The surface this antibody Fv covers on large ribosomal subunit protein bL17c is mostly helical, with nonpolar side chains among many charged ones and strands and loops alongside. Every structure and binding outcome here is a prediction from modelled complexes, not a measurement.

Target: MIDNGGRFFAMKHGRKIHRLSRPADQRRALLRGLTTQLLKHGRIKTTRAKASAMRKYVDKMITLAKEGSLHKRRQALGFIYEKQIVHALFAEVPERYGDRNGGYTRIIRTLPRRGDNAPMAYIELV

Starting antibody: VH: QVQLVQSGAEVKKPGASVKVSCKASGYIFTDYFINWVRQAPRQGLEWMGMINPDSGRTRYAQKFKDRVTMTRDTSTSTVYMELSSLRSEDTAVYYCARPGGTLLMDHYLAYWGQGTLVTVSS VL: DIVMTQTPLSLSVTPGQPASISCRSSESDVDEDPSLFAYWYLHKPGQPPQLLIYLLSNRASGVPDRFSGSGSGTDFTLKISRVEAEDVGVYYCMQKLKYLSTFGGGTKVEIK

Co-folded model of the target and the binder:
Amino acid sequence: MIDNGGRFFAMKHGRKIHRLSRPADQRRALLRGLTTQLLKHGRIKTTRAKASAMRKYVDKMITLAKEGSLHKRRQALGFIYEKQIVHALFAEVPERYGDRNGGYTRIIRTLPRRGDNAPMAYIELV
Amino acid sequence: QVQLVQSGAEVKKPGASVKVSCKASGYIFTDYFINWVRQAPRQGLEWMGMINPDSGRTRYAQKFKDRVTMTRDTSTSTVYMELSSLRSEDTAVYYCARPGGTLLMDHYLAYWGQGTLVTVSS
Amino acid sequence: DIVMTQTPLSLSVTPGQPASISCRSSESDVDEDPSLFAYWYLHKPGQPPQLLIYLLSNRASGVPDRFSGSGSGTDFTLKISRVEAEDVGVYYCMQKLKYLSTFGGGTKVEIK
Repeated sequence: MIDNGGRFFAMKHGRKIHRLSRPADQRRALLRGLTTQLLKHGRIKTTRAKASAMRKYVDKMITLAKEGSLHKRRQALGFIYEKQIVHALFAEVPERYGDRNGGYTRIIRTLPRRGDNAPMAYIELV
Repeated sequence: QVQLVQSGAEVKKPGASVKVSCKASGYIFTDYFINWVRQAPRQGLEWMGMINPDSGRTRYAQKFKDRVTMTRDTSTSTVYMELSSLRSEDTAVYYCARPGGTLLMDHYLAYWGQGTLVTVSS
Repeated sequence: DIVMTQTPLSLSVTPGQPASISCRSSESDVDEDPSLFAYWYLHKPGQPPQLLIYLLSNRASGVPDRFSGSGSGTDFTLKISRVEAEDVGVYYCMQKLKYLSTFGGGTKVEIK
């Protein structure tokens, strides 16, 4: 098997089930942006595929903020584009989600997008 | 349609207590904190505290901490604010308010009840 | 609890002219920018308070773009680029720190 930039042989690459369209670095940038926007605004509209793919990253960022250490904050700063959102997250999450273990998002299906008929959804923080 | 409907106006004597209700509808009651804000005549808005309806946990402004109790009944989707040891300066309109979202939006008070006038007079 | 100092106390504005309202917080979060948790409300006679600005500079849904918020440190400002008759009321800043909220004293805006 001819490799695809070496990724096929990198077995634990952190790949998601949903490829979303493009190479892993562009996918990560897309997911970082979506996660930043969701955490900032509490609710966004996107495709169902993007909403499903981003959930685990949102859950991870909230889990980092529950733990609250400097190391965990630095991990969140490495993923979330706006540092003020990270600081706000670490201030608010312990009170909001301290008693909750996972399940921080809800996906609500909507009508398909006009033009290309893409399946659409809201994703929102609970 | 998010709605917060409060109990009616009350007249109380100094030293008494008042309990104002706020019935929520049009959303998942336990998903959003409820805040209480009051405004005395010719005065500004004054935040009193909030309750997480899911857990029942509360946070109170220092000024009211010894006199206010906030509770909820999830079966009726209703929160309550009780203010004890009333004084004439407690005469005010009392509002319940819900955030427009969660987490970073928890203090974005987007939906307000109609207000409840409480008059404290001898 | 935080003390919020809001200025001016009142403002009389000719229609179409700009207005600016300032708030100063008594506390700075030593490691964070406390102005991030800054909010602006408008309270019109006979109506519940209406949110205008959240998280320092974001307009709430349905709020015209003539309203803008800004600030840094313990200072933050609401600007109205052109005041209209519907903008009459009392404006409040609010800050939140550690799930405790405090309103400023209010600024009454009226039309000359």

Binder residues are marked HC (heavy chain) or LC (light chain), and unmarked residues are the target's. Numbering runs sequentially along each chain. Each variant is built on and compared with the template, the best design so far, and its substitutions carry forward only if it does better.

## Variant 1

Problem: HC L103, in CDR-H3, rests against L89, E92, V93, R96, Y97 and L125, while LC Y99 touches E92 and E95. What does HC L103E/LC Y99R do?

Solution: Predicted affinity falls sharply, and no reliable pose emerges. A charge in a partly nonpolar pocket is plausibly costly, but either substitution could be responsible.

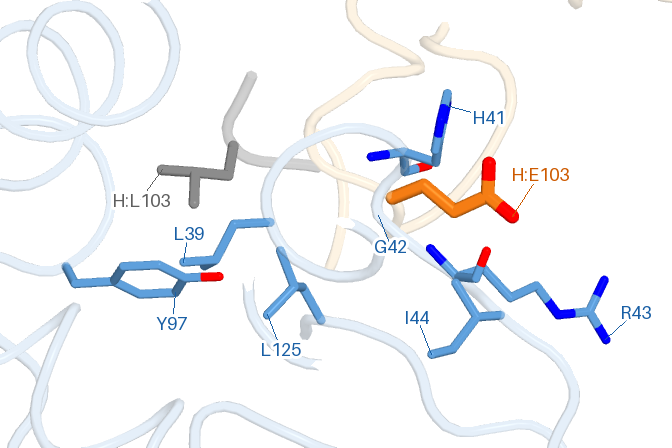
HC L103E is overlaid on the template's pose near Y97 and L125, with the old side chain gray, the new orange and the target's residues blue. In every panel, a dashed line is a polar contact in that particular model; the text goes by what most predictions agree on, which may be fewer bonds.

## Variant 2

Problem: HC L104 lies against I85, A88 and E92. How does the smaller side chain of HC L104V fare?

Solution: Predicted affinity is about unchanged. Valine touches K40, A88 and L89, while HC T102 loses its hydrogen bond to the L125 backbone. Gains and losses seem to cancel.

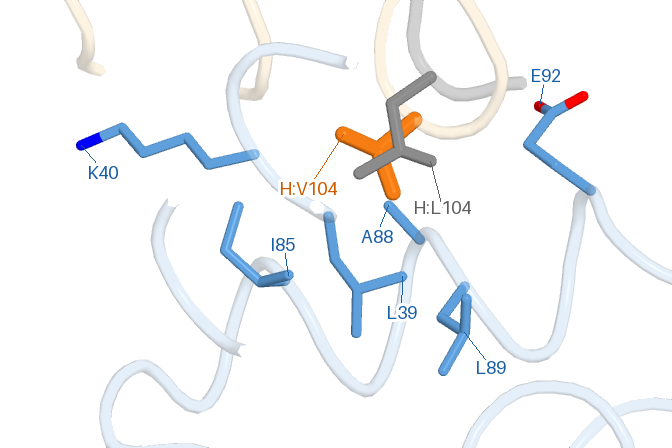
HC L104V is shown with K40, I85, A88 and L89.

## Variant 3

Problem: LC L55, in CDR-L2, grazes K40, and LC Y99, in CDR-L3, meets E92 and E95. What follows from LC L55E/Y99F?

Solution: This is expected to be a much weaker binder. Its placement is uncertain, so contacts cannot tell us whether the added charge or the missing hydroxyl matters.

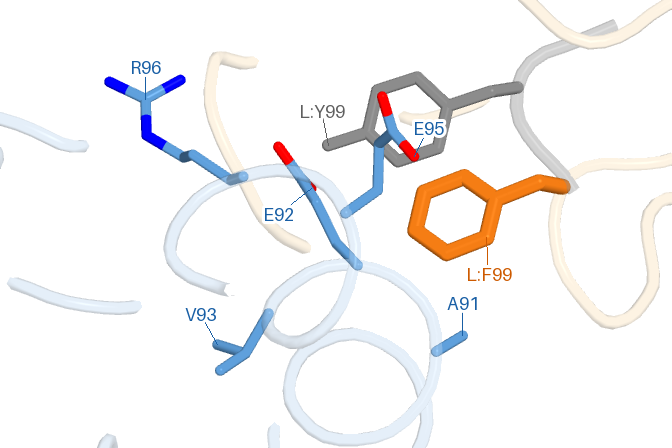
LC Y99F appears with E92 and E95.

## Variant 4

Problem: HC T102 touches R96 and V126 and hydrogen-bonds to the L125 backbone; HC L104 contacts I85, A88 and E92. What about HC T102L/L104P?

Solution: The modelled interface deteriorates badly, leaving no dependable pose. Leucine lacks threonine's hydroxyl and proline restricts the backbone, so either could unsettle CDR-H3.

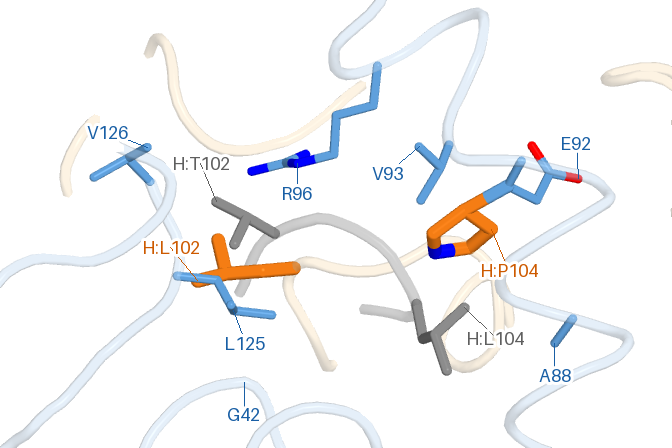
HC T102L/L104P is drawn with A88, R96 and L125.

## Variant 5

Problem: HC L103 fills the pocket around L89, V93 and L125. What happens with the small, polar side chain of HC L103S?

Solution: The variant is predicted to bind more tightly and becomes the template. The pose shifts: serine hydrogen-bonds to the K40 backbone and touches H41. HC L104 now lies against L89, R96 and L125 and pairs its backbone with that of L39. This arrangement apparently outweighs the lost salt bridge between HC D106 and R96.

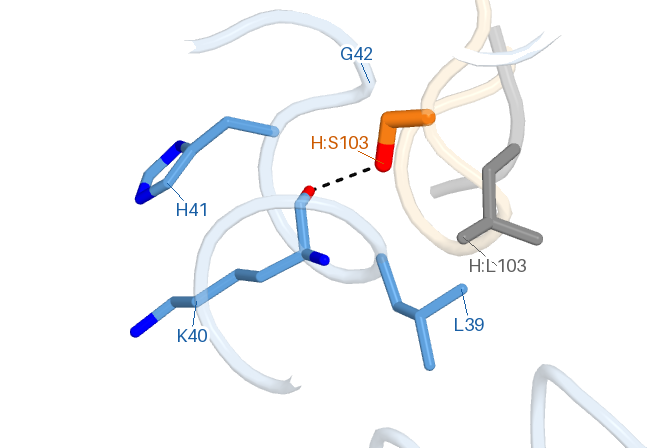
HC L103S is shown near K40 and H41, with the old binder overlaid on the new pose.

## Variant 6

Problem: HC T102 now hydrogen-bonds to R96 and the backbones of G42 and L125, and HC S103 to the K40 backbone. How does HC T102S/S103L compare?

Solution: Predicted affinity drops steeply. Leucine returns to its pocket, but HC S102 only brushes the target, and HC L104 loses its backbone bond to L39. The nonpolar contact probably cannot repay the lost hydrogen bonds.

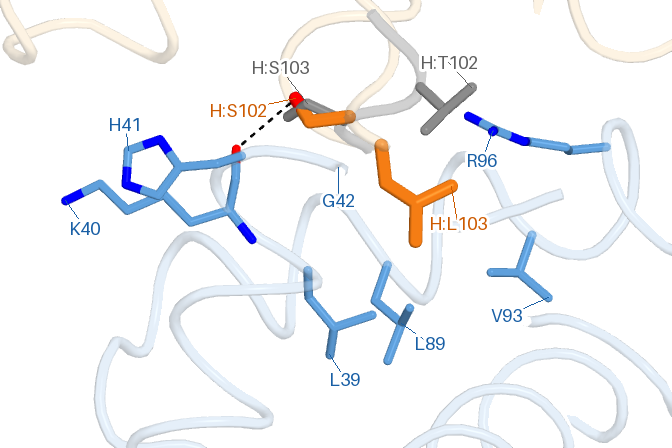
HC T102S/S103L appears with G42, L89, V93 and R96.

## Variant 7

Problem: HC T102 and HC S103 hold the target's backbone, LC L36 touches Q84, and LC F37 has no stable partner. What does HC T102F/S103L with LC L36T/F37N do?

Solution: The set is predicted to be very harmful, with no clear pose. Losing the CDR-H3 hydroxyls may contribute, though the LC effects cannot be separated.

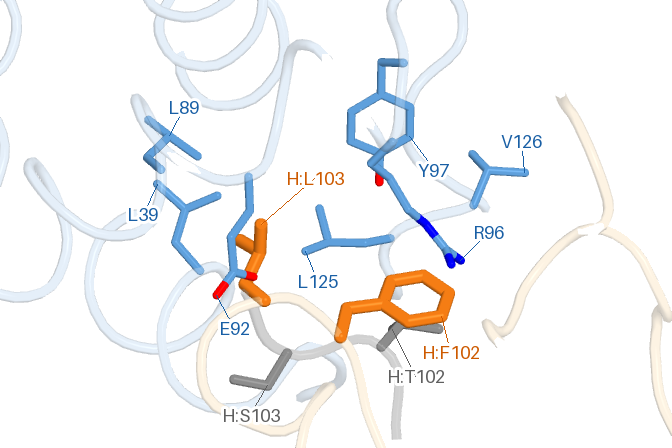
HC T102F/S103L is drawn with L89, R96 and L125.

## Variant 8

Problem: HC F33, in CDR-H1, lies against E95 and R96. What is the effect of HC F33L?

Solution: The variant is predicted to bind far more weakly. Leucine keeps E95 but loses R96, and the bond from HC T102 to L125 disappears. A flat ring probably covers these long side chains better.

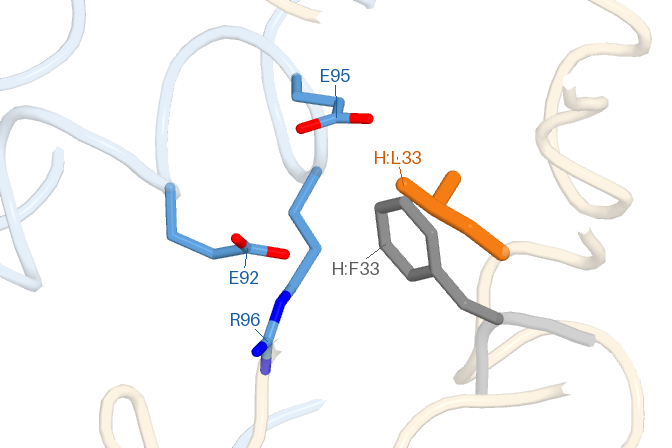
HC F33L is shown with E95 and R96.

## Variant 9

Problem: HC I28 touches R106, with which HC D31 forms a salt bridge. HC S103 bonds to K40, and HC L104 fills the pocket. How does HC I28T/D31G/S103L/L104D fare?

Solution: Predicted affinity plunges, and the pose is unresolved. Burying aspartate and removing the salt bridge are both plausible causes.

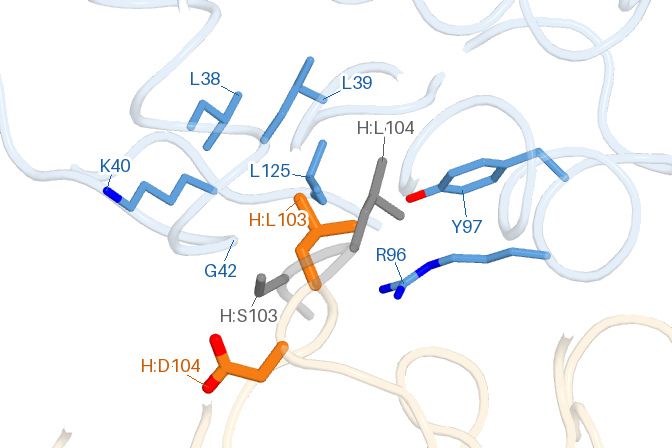
HC S103L/L104D is overlaid on the template's pose near L39, K40 and L125.

## Variant 10

Problem: The HC F33 ring spans E95 and R96. What happens when HC F33D puts an acid there?

Solution: The modelled interface deteriorates greatly. Aspartate makes no lasting contact, even with positive R96 nearby. As with leucine, losing the ring's broad face is the likely cost, and E95 may also repel the acid.

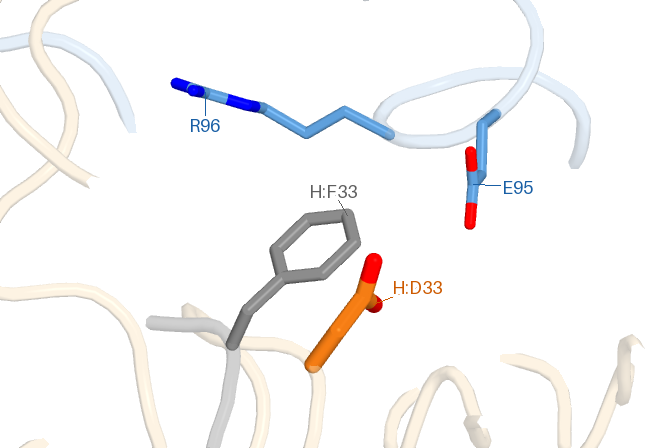
HC F33D appears with E95 and R96.

## Variant 11

Problem: HC N52, in CDR-H2, hydrogen-bonds to the backbones of E95 and R96. What does the longer amide of HC N52Q do?

Solution: It is predicted to be very harmful. Glutamine keeps the R96 bond, while HC R57 takes over the E95 backbone. The extra length may fit poorly, but these contacts hardly explain so large a loss.

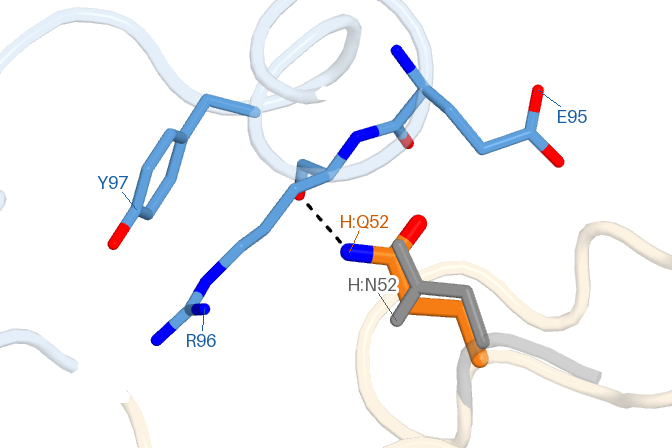
HC N52Q is drawn with E95, R96 and Y97.

## Variant 12

Problem: LC F37, in CDR-L1, has no persistent target contact. What follows from LC F37Q?

Solution: The substitution is predicted to be harmless but brings no gain. Glutamine finds no steady partner either, which probably explains the tolerance.

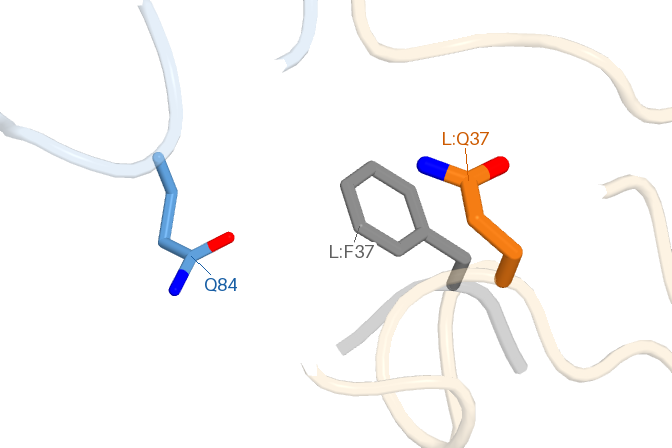
LC F37Q is shown with Q84.

## Variant 13

Problem: HC D31 and HC R59 form salt bridges with R106 and E95, respectively; LC D33 and LC F37 lack stable contacts. What about HC D31L/R59Y with LC D33S/F37L?

Solution: A far weaker binder is expected, with no trustworthy pose. Removing the charge pairs is a reasonable suspect, though no substitution is tested alone.

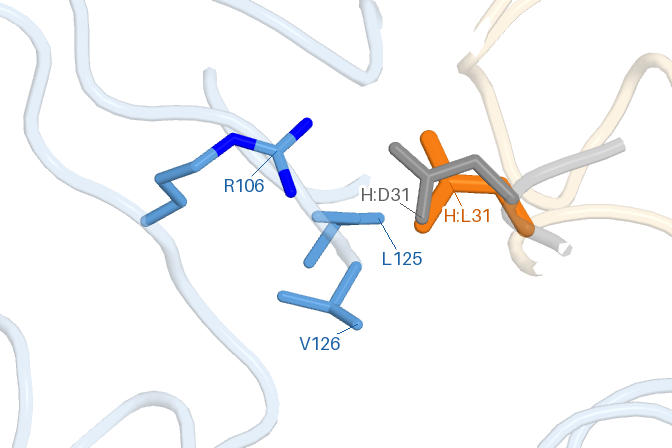
HC D31L appears with R106 and V126.

## Variant 14

Problem: HC S103 bonds to K40, and HC L104 sits among L39, L89, R96 and L125. How does HC S103L/L104R compare?

Solution: Predicted affinity falls a long way, and the binder's position is uncertain. Arginine likely suits neither the target's leucines nor R96, and serine's hydroxyl is gone too.

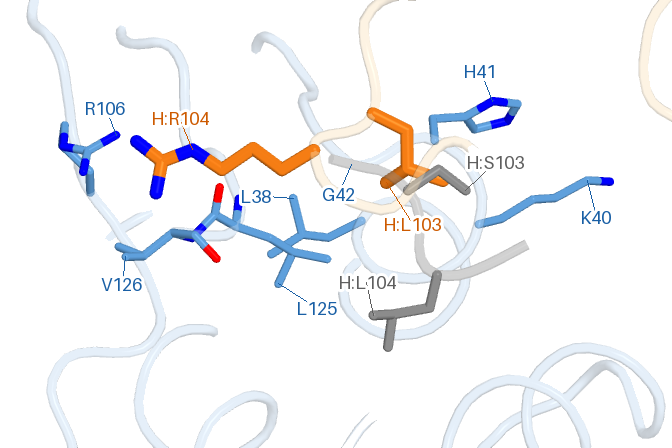
HC S103L/L104R is overlaid on the template's pose near K40, G42 and L125.

## Variant 15

Problem: HC L104 occupies that same pocket, and HC M105 touches Q84 and I85. What does HC L104V/M105L do?

Solution: Predicted affinity rises, making this the template. Valine keeps the L39 backbone bond and contacts L39, A88 and L89, while leucine rests on I85. These compact nonpolar side chains may fit the helix better. Valine alone is neutral in the earlier pose, so the credit here remains unassigned.

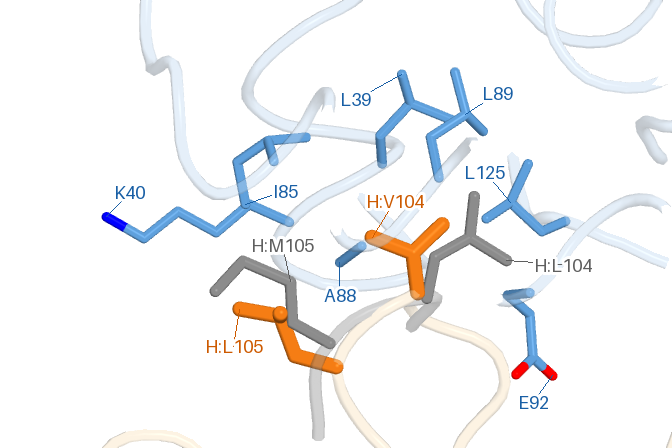
HC L104V/M105L is drawn with L39, I85, A88 and L89.

## Variant 16

Problem: HC D54 forms a salt bridge with R100, HC H107 touches E92, and LC A38 and LC K98 have no regular partners. How does HC D54N/H107T with LC A38I/K98G fare?

Solution: The modelled interface improves, and this becomes the template. Asparagine only skims R100, threonine still meets E92, and the new LC residues make no steady contact. HC S55 gains a hydrogen bond to D99, the HC S103 backbone bonds to R96, and LC F37 reaches A91, while LC Y99 lets go of A91 and E92. The benefit may be indirect and cannot be pinned on one substitution.

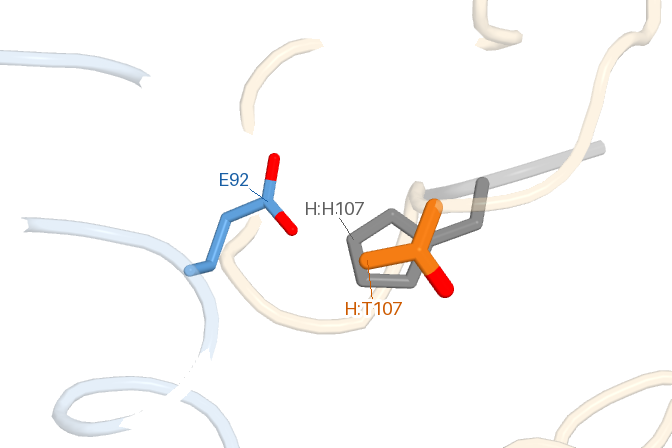
HC H107T is shown with E92.

## Variant 17

Problem: HC N54 skims R100, HC R57 forms a salt bridge with D99, HC S103 contacts K40, H41 and R96, and HC L105 touches I85. What about HC N54F/R57I/S103G/L105V?

Solution: The variant is predicted to bind much more weakly. Phenylalanine meets R100 and valine bonds to the K40 backbone, but isoleucine and glycine scarcely reach the target. Losing the D99 salt bridge and serine's bonds probably outweighs the gains.

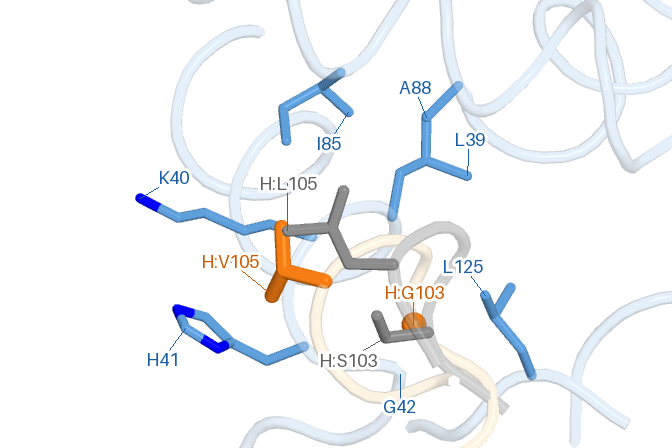
HC S103G/L105V appears with K40, H41 and I85.

## What the target wants

The best design is variant 16, expected to be a far stronger binder than the start. It carries HC D54N/L103S/L104V/M105L/H107T and LC A38I/K98G.

Its sequence: VH: QVQLVQSGAEVKKPGASVKVSCKASGYIFTDYFINWVRQAPRQGLEWMGMINPNSGRTRYAQKFKDRVTMTRDTSTSTVYMELSSLRSEDTAVYYCARPGGTSVLDTYLAYWGQGTLVTVSS VL: DIVMTQTPLSLSVTPGQPASISCRSSESDVDEDPSLFIYWYLHKPGQPPQLLIYLLSNRASGVPDRFSGSGSGTDFTLKISRVEAEDVGVYYCMQKLGYLSTFGGGTKVEIK

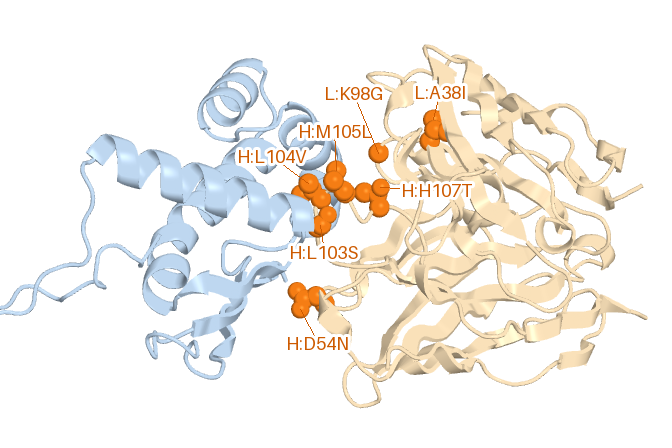
The final complex shows the target in pale blue, the binder in pale orange and the side chains changed from the start as orange spheres.

The predictions favor a CDR-H3 that combines backbone hydrogen bonds with nonpolar packing. Small hydroxyl-bearing residues, HC T102 and HC S103, engage the backbone at K40, G42 and L125, while aliphatic HC V104 and HC L105 cover L39, I85, A88 and L89.

Around that core, they favor an aromatic ring at HC 33 against E95 and R96, a short amide at HC 52, and complementary charges: HC D31 with R106, HC R57 with D99, HC R59 with E95, and LC K96 with E92. The salt bridge to R100 appears dispensable.

They argue against replacing the HC F33 ring or lengthening HC N52. On the less direct evidence of combined substitutions, they also disfavor charge or proline at HC 104, stripping the charges that face R106, E95 and D99, and bulky nonpolar residues at HC 102 or HC 103.